# Notebook: an antibody Fv on the acyl carrier protein of malonate decarboxylase

Target, malonate decarboxylase acyl carrier protein from Neisseria sp. 3986 (possibly one domain of it): MERFSFSMPAAGTARRHAAAGCVASGDLEILLEPAAGGCLHITVMSSVNGGRARWRALFERALSDRAVPAGRVEIHDFGATPGVVRLRLAQIFTEAGV

Starting antibody Fv, heavy and light chains: VH: DVQLQESGPGLVKPSQSLSLTCTVTGYSISRRRFWNWIRQFPGNELEWMGYIYDETYISYNPSLKSRISITRDTSKNQFFLQLNPVTTEDTATYYCARIDRINFNLDYWGQGTLVTVSA VL: DIKMTQSPSLMSASPGEKVTMTCSASSSVTYYYWYQQKPRSSPKPWIYLDSELASGVPARFSGSGSGTSYSLTISSMEAEDAATYYCQQNHKGLLTFGAGTKLEIK

The two are predicted to dock like this:
């Protein structure tokens, strides 16, 4: 199991706690907790090897053209593809009222 | 390779406006990164002044919010600091810098430009 | 508002010595960042997200700690390590720096 941390500048706030995805092979679970403070902190717990550089590249592509809300995101990864990661990130922000 | 370079007047009178330019080479500022101004006082204390992401997403240090403006010109690949009015306490070396968005780390800095505010 | 306190403000070490400097925050912060600055140069990223070394930083550097107290350690001092080191945090959306620790070689 690999664990990685990331921190990003943020604008605005999410309106509510949210969850997306599921505990299943080829998917991931994302939890979002709103917080004030101008930062989004992301923690990834992954059951597959890929290294921190893979997750950095995923976030760079998935979030490059959007503001992110302040808060804490926890990702539990079960082998999600880049497309699934992008989908679940979009879902979590929508569910949180961003 | 990404490079940032500060330019502007080295001497400004109190109550006037300080204007600085950061020129970026090796990276387009229209690619939506966080472009910062940081200053270092004569006693070596560092102060973050603010950043611009784009025209709708700008953040300022609350201590400066009434006096500071950060803007950009993507056609010239430049971003700007304006601080108005200034006092002698604004004498500092001014740096522009980029935030690595994913780590929230100030990864590229300019060489710095000294601005002296004196009567 | 979070105040960052670095200690010591000035220290010296001989080649091969272990060096430890500290950074304390007035309340708990999530991550600490460190920058190295040499005379007539701008700061360079050194350590980010508590313990990740920036590109080109020698493995003799490490960061550890949590909450309100954090340390930068050099396992074996080298002459090129003489510099001023600044800690930094961005909790509550405000980037703030410590006053720095100046490290000199003996």
């Amino acid at each position: 199991m690999e664990r990685f941390s990331f921190s990003m500048p943020a604008a605005g706030t999410a309106r509510r706690h949210a969850a997306a995805g599921c505990v299943a092979s080829g998917d991931l679970e994302i939890l979002l907790e709103p917080a004030a403070g101008g930062c989004l902190h992301i923690t990834v717990m992954s059951s597959v090897n890929g290294g921190r550089a893979r997750w950095r590249a995923l976030f760079e592509r998935a979030l490059s053209d959007r503001a992110v809300p302040a808060g804490r995101v926890e990702i539990h990864d079960f082998g999600a593809t880049p497309g699934v990661v992008r989908l679940r990130l979009a879902q979590i922000f929508t569910e949180a009222g961003v | 390779d990404v490079q940032l370079q500060e330019s502007g007047p080295g001497l400004v009178k109190p109550s006037q406006s300080l204007s600085l330019t950061c020129t970026v080479t090796g990276y387009s500022i229209s690619r939506r990164r966080f472009w910062n101004w940081i200053r270092q006082f004569p006693g070596n204390e560092l102060e973050w002044m603010g950043y611009i992401y784009d025209e709708t997403y700008i953040s300022y240090n609350p201590s400066l919010k009434s006096r500071i403006s950060i803007t950009r010109d993507t056609s010239k690949n430049q971003f700007f600091l304006q601080l108005n009015p200034v006092t002698t306490e604004d004498t500092a070396t001014y740096y522009c810098a980029r935030i690595d968005r994913i780590n929230f780390n100030l990864d590229y800095w300019g060489q710095g430009t000294l601005v002296t505010v004196s009567a | 508002d979070i105040k960052m306190t670095q200690s010591p403000s000035l220290m010296s070490a001989s080649p091969g010595e272990k060096v430890t400097m500290t950074c304390s925050a007035s309340s708990s912060v999530t991550y600490y960042y460190w920058y190295q600055q040499k005379p007539r140069s701008s700061p360079k990223p050194w350590i980010y997200l508590d313990s990740e070394l920036a590109s080109g930083v020698p493995a003799r550097f490490s960061g550890s700690g949590s909450g309100t107290s954090y340390s930068l350690t050099i396992s074996s001092m080298e002459a090129e390590d003489a510099a001023t080191y600044y800690c930094q945090q961005n909790h509550k959306g405000l980037l703030t720096f410590g006053a720095g620790t100046k490290l000199e070689i003996k």

Every structure here is a computed model, and each verdict comes from predicted interface scores, not from measured affinity. Residues are numbered sequentially along each chain, not by an antibody scheme.

## The antigen site

The site combines three kinds of surface. A strand runs from target Ser5 to Pro9, with Cys39 and His41 beside it. A helical face offers Arg52, Arg56, Phe59, Glu60 and Leu63. Loops add Ala10 to Gly12, Gly37, Gly38 and Ser64 to Ala67. The site is therefore part greasy, part charged, with exposed backbone at its edges.

In the starting model, heavy CDR3 lies across the strand and helices. Heavy CDR1 and CDR2 reach the loops, while the light chain covers Ser5, Phe6, His41 and Gly37.

## Heavy CDR3 and light CDR1

Trial 1 makes the heavy mutation Asn103His in CDR3. The modelled interface deteriorates greatly, and the best design so far stays the starting one. Asn103 hydrogen-bonds to target Arg52; with His103, the model gives no dependable bound arrangement, so no new contacts can be read. One plausible reason is that histidine, which can carry positive charge, is a poor neighbor for arginine.

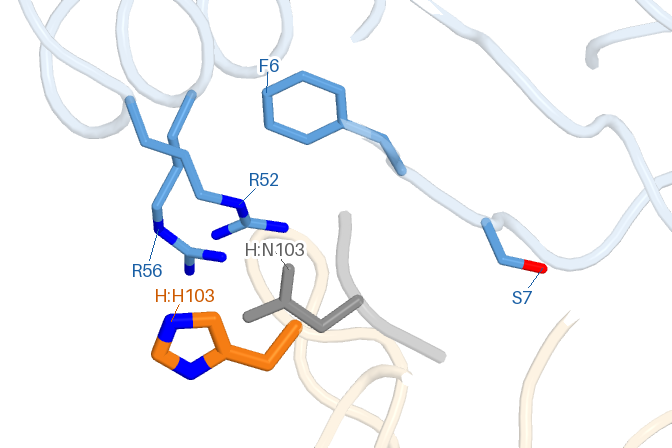
Heavy Asn103His laid onto the earlier design's pose, with the old side chain gray, the new one orange and target residues Phe6, Ser7, Arg52 and Arg56 blue. The close-ups each come from a single predicted structure, whose polar contacts are dashed; some don't hold up in repeat predictions, and the text doesn't count them.

Trial 2 makes the light mutation Thr30His in CDR1. It is predicted to be beneficial, and the mutated design becomes the best design so far. Both Thr30 and His30 pack against target His41, so the contact list does not separate them. The larger, aromatic side chain may simply cover His41 better.

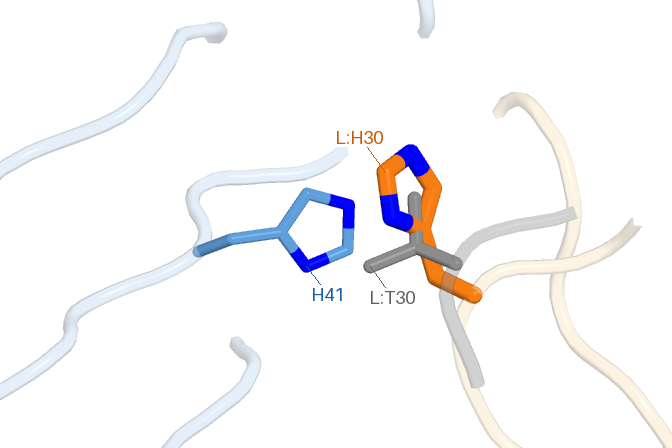
Light Thr30His beside target His41.

Trial 3 combines the light mutations Tyr33Phe + Tyr48Arg, the first in CDR1 and the second in the framework. The pair is computed to be strongly unfavorable and is not carried forward. Before the change, Tyr33 only grazes target Ser7 and Tyr48 only grazes Arg52. Afterwards the bound arrangement cannot be modelled with confidence. An arginine placed near target Arg52 could add repulsion, but the trial does not separate the two mutations.

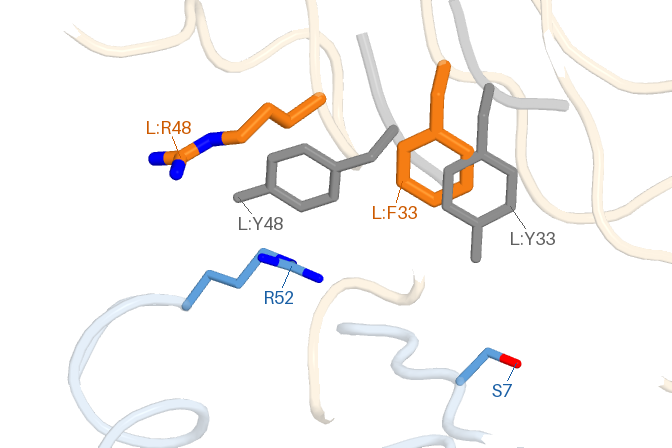
Light Tyr33Phe and Tyr48Arg, with target Ser7 and Arg52.

Trial 4 makes the heavy mutation Ile102Val in CDR3. It is predicted to be severely deleterious, so the best design so far is unchanged. Ile102 sits among target Phe6, Met8, Arg56, Phe59 and Glu60, and its backbone hydrogen-bonds to the backbone of Ser7. No reliable complex is predicted for Val102. Valine is slightly smaller, which may leave this pocket less well filled.

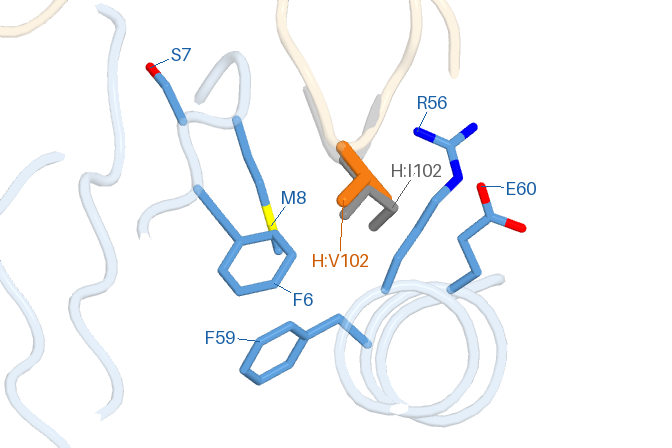
Heavy Ile102Val, with target Phe6, Ser7, Met8, Arg56, Phe59 and Glu60.

## Heavy CDR1, light CDR3 and the loops they face

Trial 5 combines the heavy mutations Arg32Leu + Phe34His, both in CDR1. The modelled interface improves, and the pair enters the best design so far. Arg32 packs on target Arg66 and its side chain hydrogen-bonds to the backbone of Asp65; Leu32 packs on both residues without that bond. Phe34 packs on Pro9; His34 keeps this contact and adds a side-chain hydrogen bond to the backbone of Ala10. Light Lys92 and Gly93 lose their contacts with Gly37. Relief of like charge near Arg66 and the new polar contact at Ala10 may both help, but their shares are unknown.

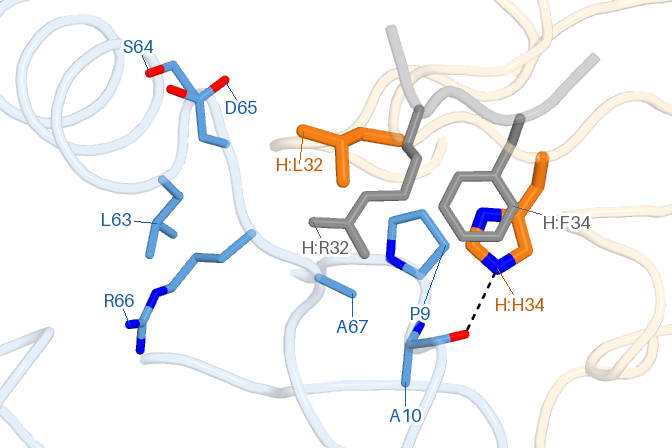
Heavy Arg32Leu and Phe34His, with target Pro9, Ala10, Leu63, Ser64, Asp65, Arg66 and Ala67.

Trial 6 makes the light mutation Gly93Leu in CDR3. It is computed to be unfavorable, and Gly93 is retained. Gly93 lies lightly against target Gly38 and Cys39. Leu93 packs on Gly38, and its backbone bonds to that of Gly37. Elsewhere, heavy Arg33 gains a salt bridge with Glu60, but heavy His34 loses its bond to Ala10 and light Glu52 no longer packs on Arg52. The bulkier side chain may shift the antibody slightly, trading contacts in one place for losses in another.

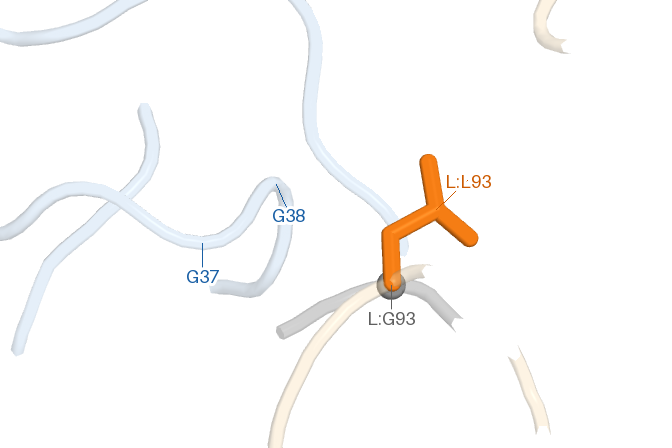
Light Gly93Leu, with target Gly37 and Gly38.

Trial 7 combines heavy Asp100Gln + light Lys92Leu, one mutation in each chain's CDR3. The combination is predicted to be deleterious and is dropped. Asp100 forms a salt bridge with target Arg56, although it also lies near the like-charged Glu60; Gln100 merely touches Pro9. Lys92 and Leu92 both make only marginal contact around Gly37 and Gly38. Light Glu52 now pairs with Arg56, yet heavy Ile102 loses its backbone bond to Ser7 and light His30 leaves His41. Loss of the negative charge at position 100 is a likely contributor, though the paired design cannot prove it.

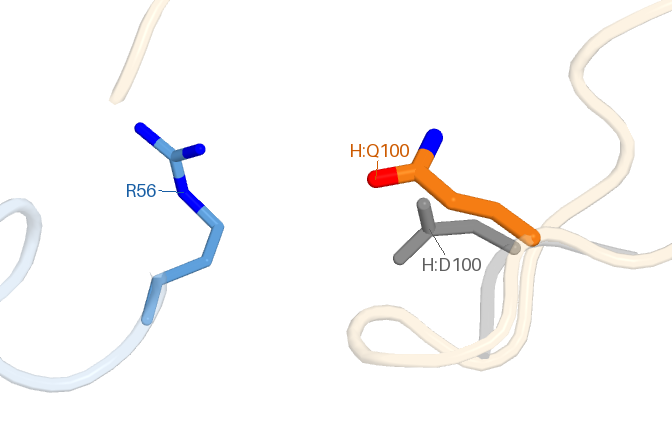
Heavy Asp100Gln, with target Arg56.

## The length of heavy CDR3

Trial 8 repeats the heavy mutation Ile102Val, now with His30, Leu32 and His34 in place. Again the modelled interface deteriorates greatly, and Ile102 stays. This time the contacts can be read: Val102 still packs on target Met8, Arg56, Phe59 and Glu60, but loses Phe6 and the backbone bond to Ser7. The smaller side chain probably fills the greasy pocket less completely.

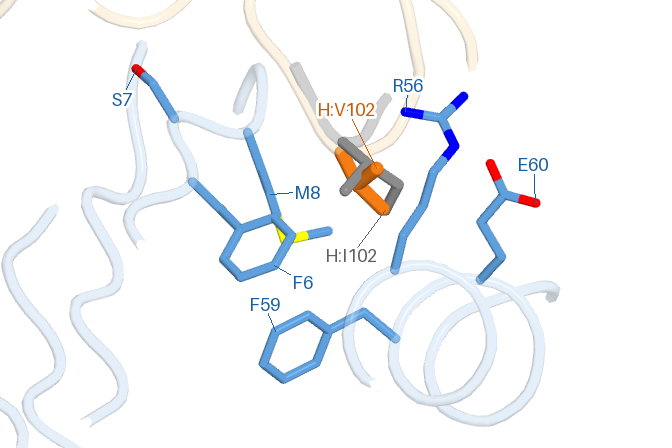
Heavy Ile102Val in the updated design, with target Phe6, Ser7, Met8, Arg56, Phe59 and Glu60.

Trial 9 makes the heavy mutation Arg101Tyr. It is computed to be highly unfavorable; Arg101 remains in the best design so far. The arginine side chain hydrogen-bonds to the backbone of target Leu63 and Arg66 and packs on Leu63. Tyr101 packs on Glu60 instead. Heavy Tyr53 gains packing on Pro9 and Ala10, but heavy His34 loses its bond to Ala10. Tyrosine appears unable to replace arginine's polar reach to the loop.

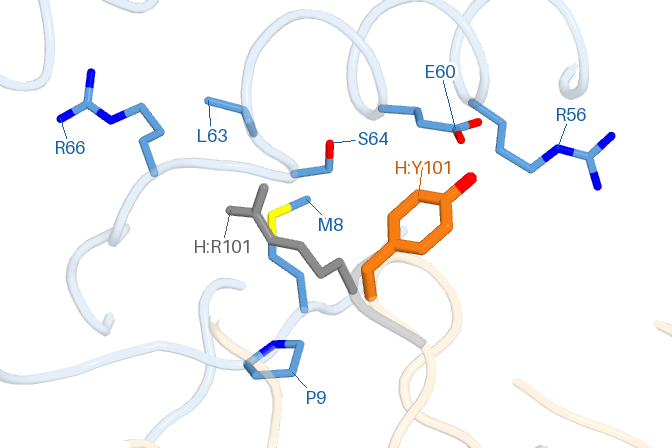
Heavy Arg101Tyr, with target Met8, Pro9, Arg56, Glu60, Leu63, Ser64 and Arg66.

Trial 10 makes the heavy mutation Ile99Leu. The change is predicted to be deleterious, and isoleucine is kept. Both side chains pack on target Pro9, so the local contact survives. Around it, heavy Ile102 loses Phe6 and its backbone bond to Ser7, and heavy Asn103 loses Arg52. Leucine is equally greasy but differently branched, which may be enough to disturb the neighboring loop.

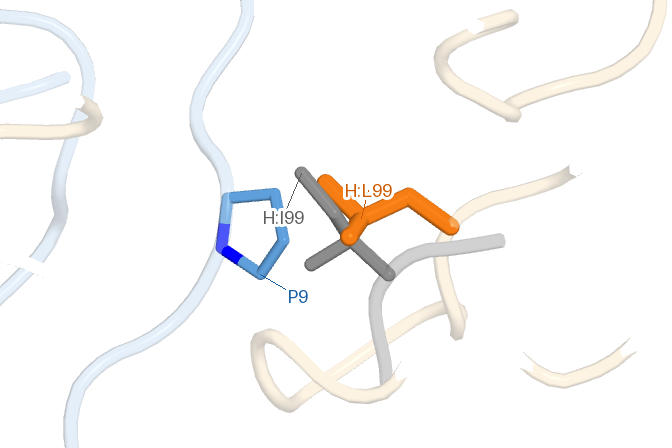
Heavy Ile99Leu, with target Pro9.

Trial 11 combines heavy Ile99Gly + light Tyr31Val. This pair is predicted to be strongly deleterious, leaving the best design so far as it was. Ile99 packs on target Pro9, while Tyr31 packs on Ser5 and Ser7 and hydrogen-bonds to Ser5. With both changed, no trustworthy complex emerges. Glycine removes a greasy side chain and valine removes an aromatic, polar one, but the damage cannot be assigned to either.

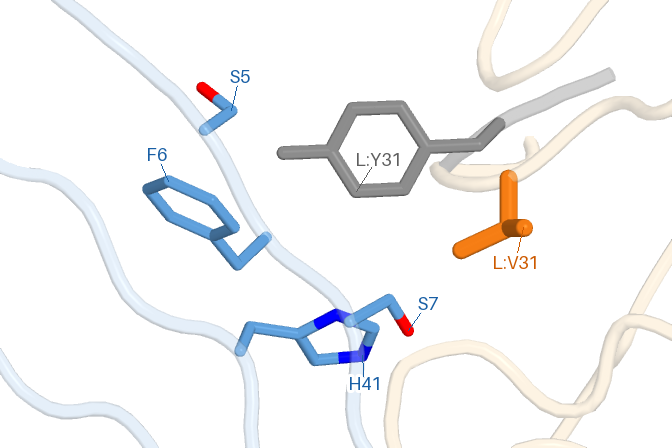
Light Tyr31Val laid onto the earlier design's pose, with target Ser5, Phe6, Ser7 and His41.

## Heavy CDR2 and the arginine-facing loop

Trial 12 makes the heavy mutation Tyr53Gln in CDR2. The modelled interface becomes much worse, so Tyr53 is retained. Tyr53 packs on target Ala11, whereas Gln53 finds no lasting contact. Heavy Arg33 gains a salt bridge with Glu60, but heavy His34 loses Ala10 and heavy Ile99 loses Pro9. Glutamine lacks the aromatic surface that tyrosine offers the alanine loop, a plausible source of the loss.

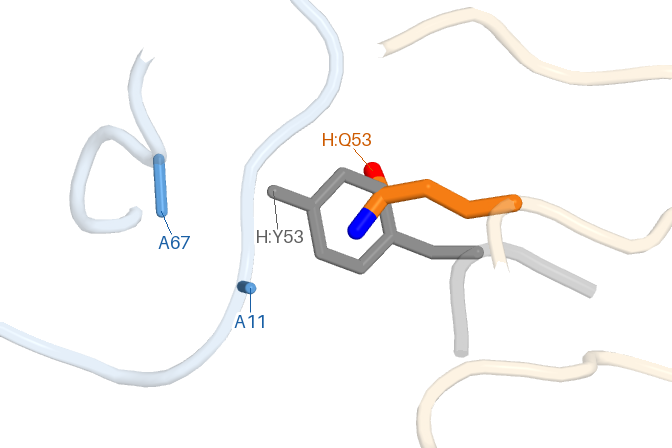
Heavy Tyr53Gln, with target Ala11 and Ala67.

Trial 13 makes the heavy mutation Asn103Asp in CDR3. It is computed to be favorable, and Asp103 joins the best design so far. Asn103 hydrogen-bonds to target Arg52; Asp103 forms salt bridges with both Arg52 and Arg56. The gain comes despite losing the backbone bond between heavy Ile102 and Ser7 and the packing of heavy Phe104 on Ser7. A negative charge facing two arginines is the likely advantage.

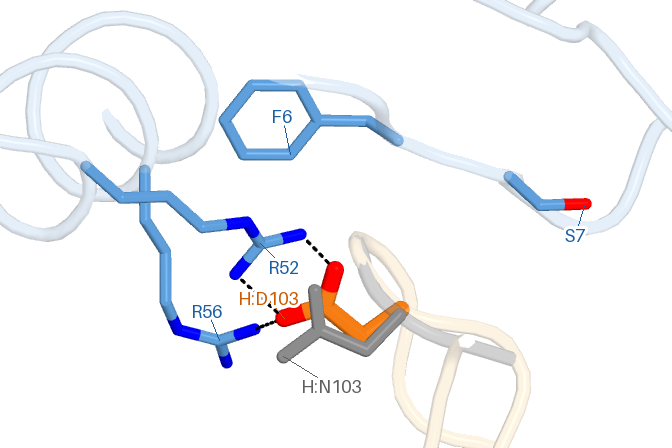
Heavy Asn103Asp, with target Phe6, Ser7, Arg52 and Arg56.

Trial 14 makes the heavy mutation Arg101Phe. A large predicted deterioration follows, and the arginine stays. Phe101 still packs on target Leu63 and adds Ser64, but it cannot make the side-chain hydrogen bonds that Arg101 makes to the backbone of Leu63 and Arg66. A new salt bridge between heavy Arg31 and Asp65 does not rescue the design. Here the missing polar contacts seem to matter more than added greasy surface.

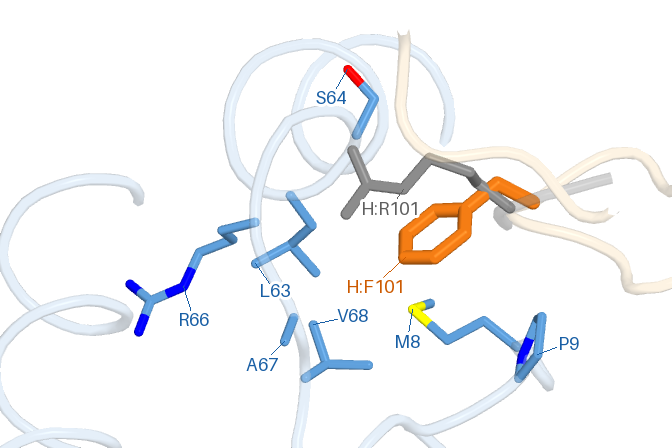
Heavy Arg101Phe, with target Met8, Pro9, Leu63, Ser64, Arg66, Ala67 and Val68.

## Light CDR1 and the strand edge

Trial 15 makes the light mutation Tyr31Asp. It is predicted to be neutral, so the best design so far does not change. Tyr31 packs on target Ser5, Ser7 and His41 and hydrogen-bonds to Ser5. Asp31 gives up that packing but hydrogen-bonds to Ser7, while heavy Leu32 gains Ala67 and heavy Phe104 gains Ser7. These small gains may offset the lost aromatic surface.

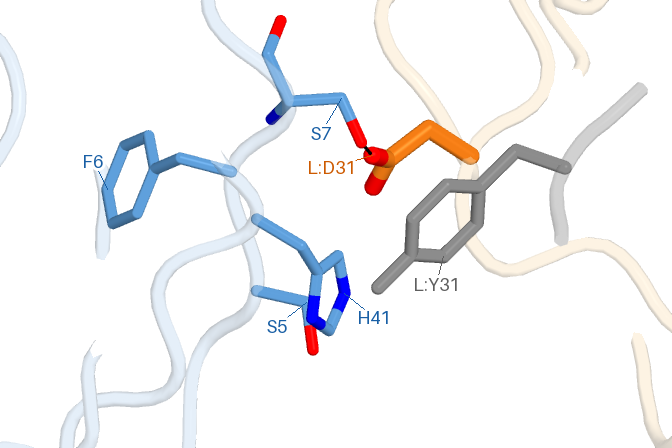
Light Tyr31Asp, with target Ser5, Phe6, Ser7 and His41.

Trial 16 combines the heavy mutations Arg101Trp + Phe104Asn in CDR3. The pair is computed to be very unfavorable and is not adopted. Trp101 packs widely, on target Phe59, Glu60, Leu63 and Ser64, but Arg101's bonds to the loop backbone disappear. Asn104 keeps the backbone bond to Ser7 and adds a side-chain one, yet loses Phe104's packing on Cys39. Extra contact area evidently does not compensate, though the two mutations cannot be judged apart.

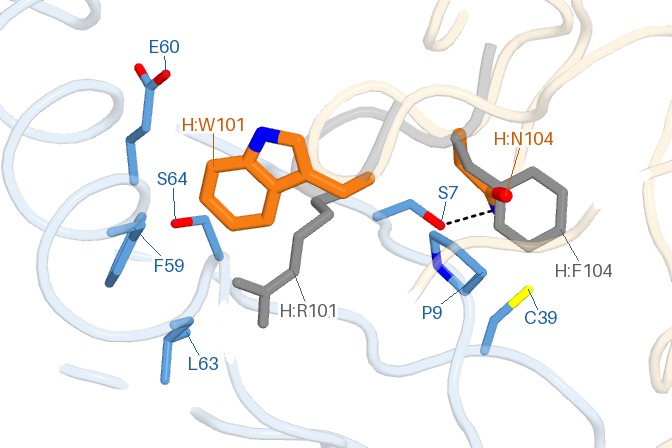
Heavy Arg101Trp and Phe104Asn, with target Ser7, Pro9, Cys39, Phe59, Glu60, Leu63 and Ser64.

Trial 17 combines the light mutations Tyr33Arg + Tyr48Ser. Their predicted effect is neutral, and both tyrosines remain. Arg33, like Tyr33, only skims target Ser7; Ser48 gives up the faint contact Tyr48 has with Arg52. Light Leu49 gains Phe6, while light His30 loses His41 and heavy Arg101 loses its packing on Leu63. Since neither original side chain contributes much contact, a small net effect is reasonable.

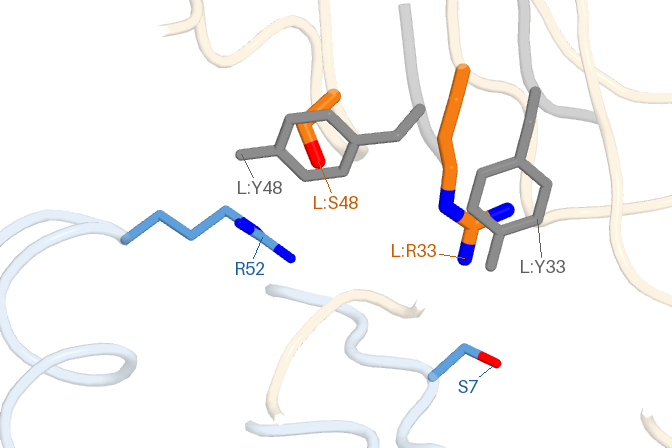
Light Tyr33Arg and Tyr48Ser, with target Ser7 and Arg52.

## The assembled interface

The overall best is the design from trial 13, carrying light Thr30His and heavy Arg32Leu + Phe34His + Asn103Asp. Its interface is modelled with confidence and predicted to be far better than the starting one.

Final antibody Fv, heavy and light chains: VH: DVQLQESGPGLVKPSQSLSLTCTVTGYSISRLRHWNWIRQFPGNELEWMGYIYDETYISYNPSLKSRISITRDTSKNQFFLQLNPVTTEDTATYYCARIDRIDFNLDYWGQGTLVTVSA VL: DIKMTQSPSLMSASPGEKVTMTCSASSSVHYYYWYQQKPRSSPKPWIYLDSELASGVPARFSGSGSGTSYSLTISSMEAEDAATYYCQQNHKGLLTFGAGTKLEIK

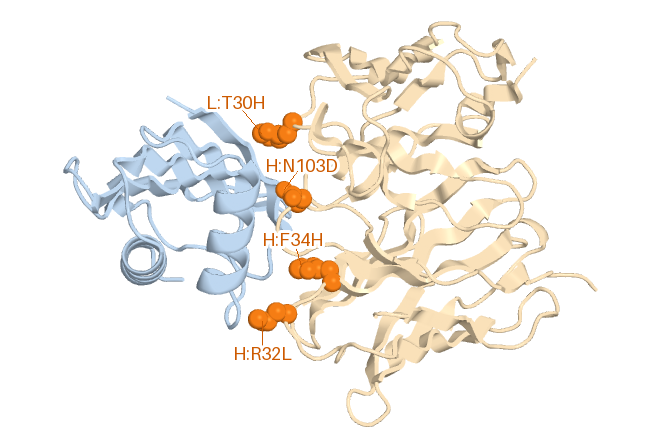
The whole final complex, with the target pale blue, the binder pale orange and the side chains that differ from the start shown as orange spheres.

## What this target wants from a binder

The predictions favor a heavy CDR3 that combines charge with a close greasy fit. Position 103 should be acidic, facing target Arg52 and Arg56; asparagine is weaker and histidine much worse. Asp100 also pairs with Arg56 and is worth keeping, though its replacement was tried only alongside another mutation.

Heavy 101 should stay arginine, for its side-chain bonds to the backbone of Leu63 and Arg66. Tyrosine and phenylalanine both fail there, as does tryptophan in a pair. Heavy 102 calls for isoleucine, since even valine is costly among Phe6, Met8 and Phe59. Isoleucine also suits position 99 against Pro9, and leucine is worse.

Around this core, heavy Tyr53 supplies aromatic surface to the alanine loop. Leu32 and His34 are favored together near Asp65, Arg66, Pro9 and Ala10, without showing which matters more. On the light chain, His30 is preferred beside His41, position 31 tolerates tyrosine or aspartate, and Gly93 is best left small. Light 33 and 48 accept one replacement pair but not another, so light contact there does not mean complete freedom.

Above all, avoid trading the polar contacts of Arg101 for bulk, or placing possible positive charge at heavy 103 against the target's arginines.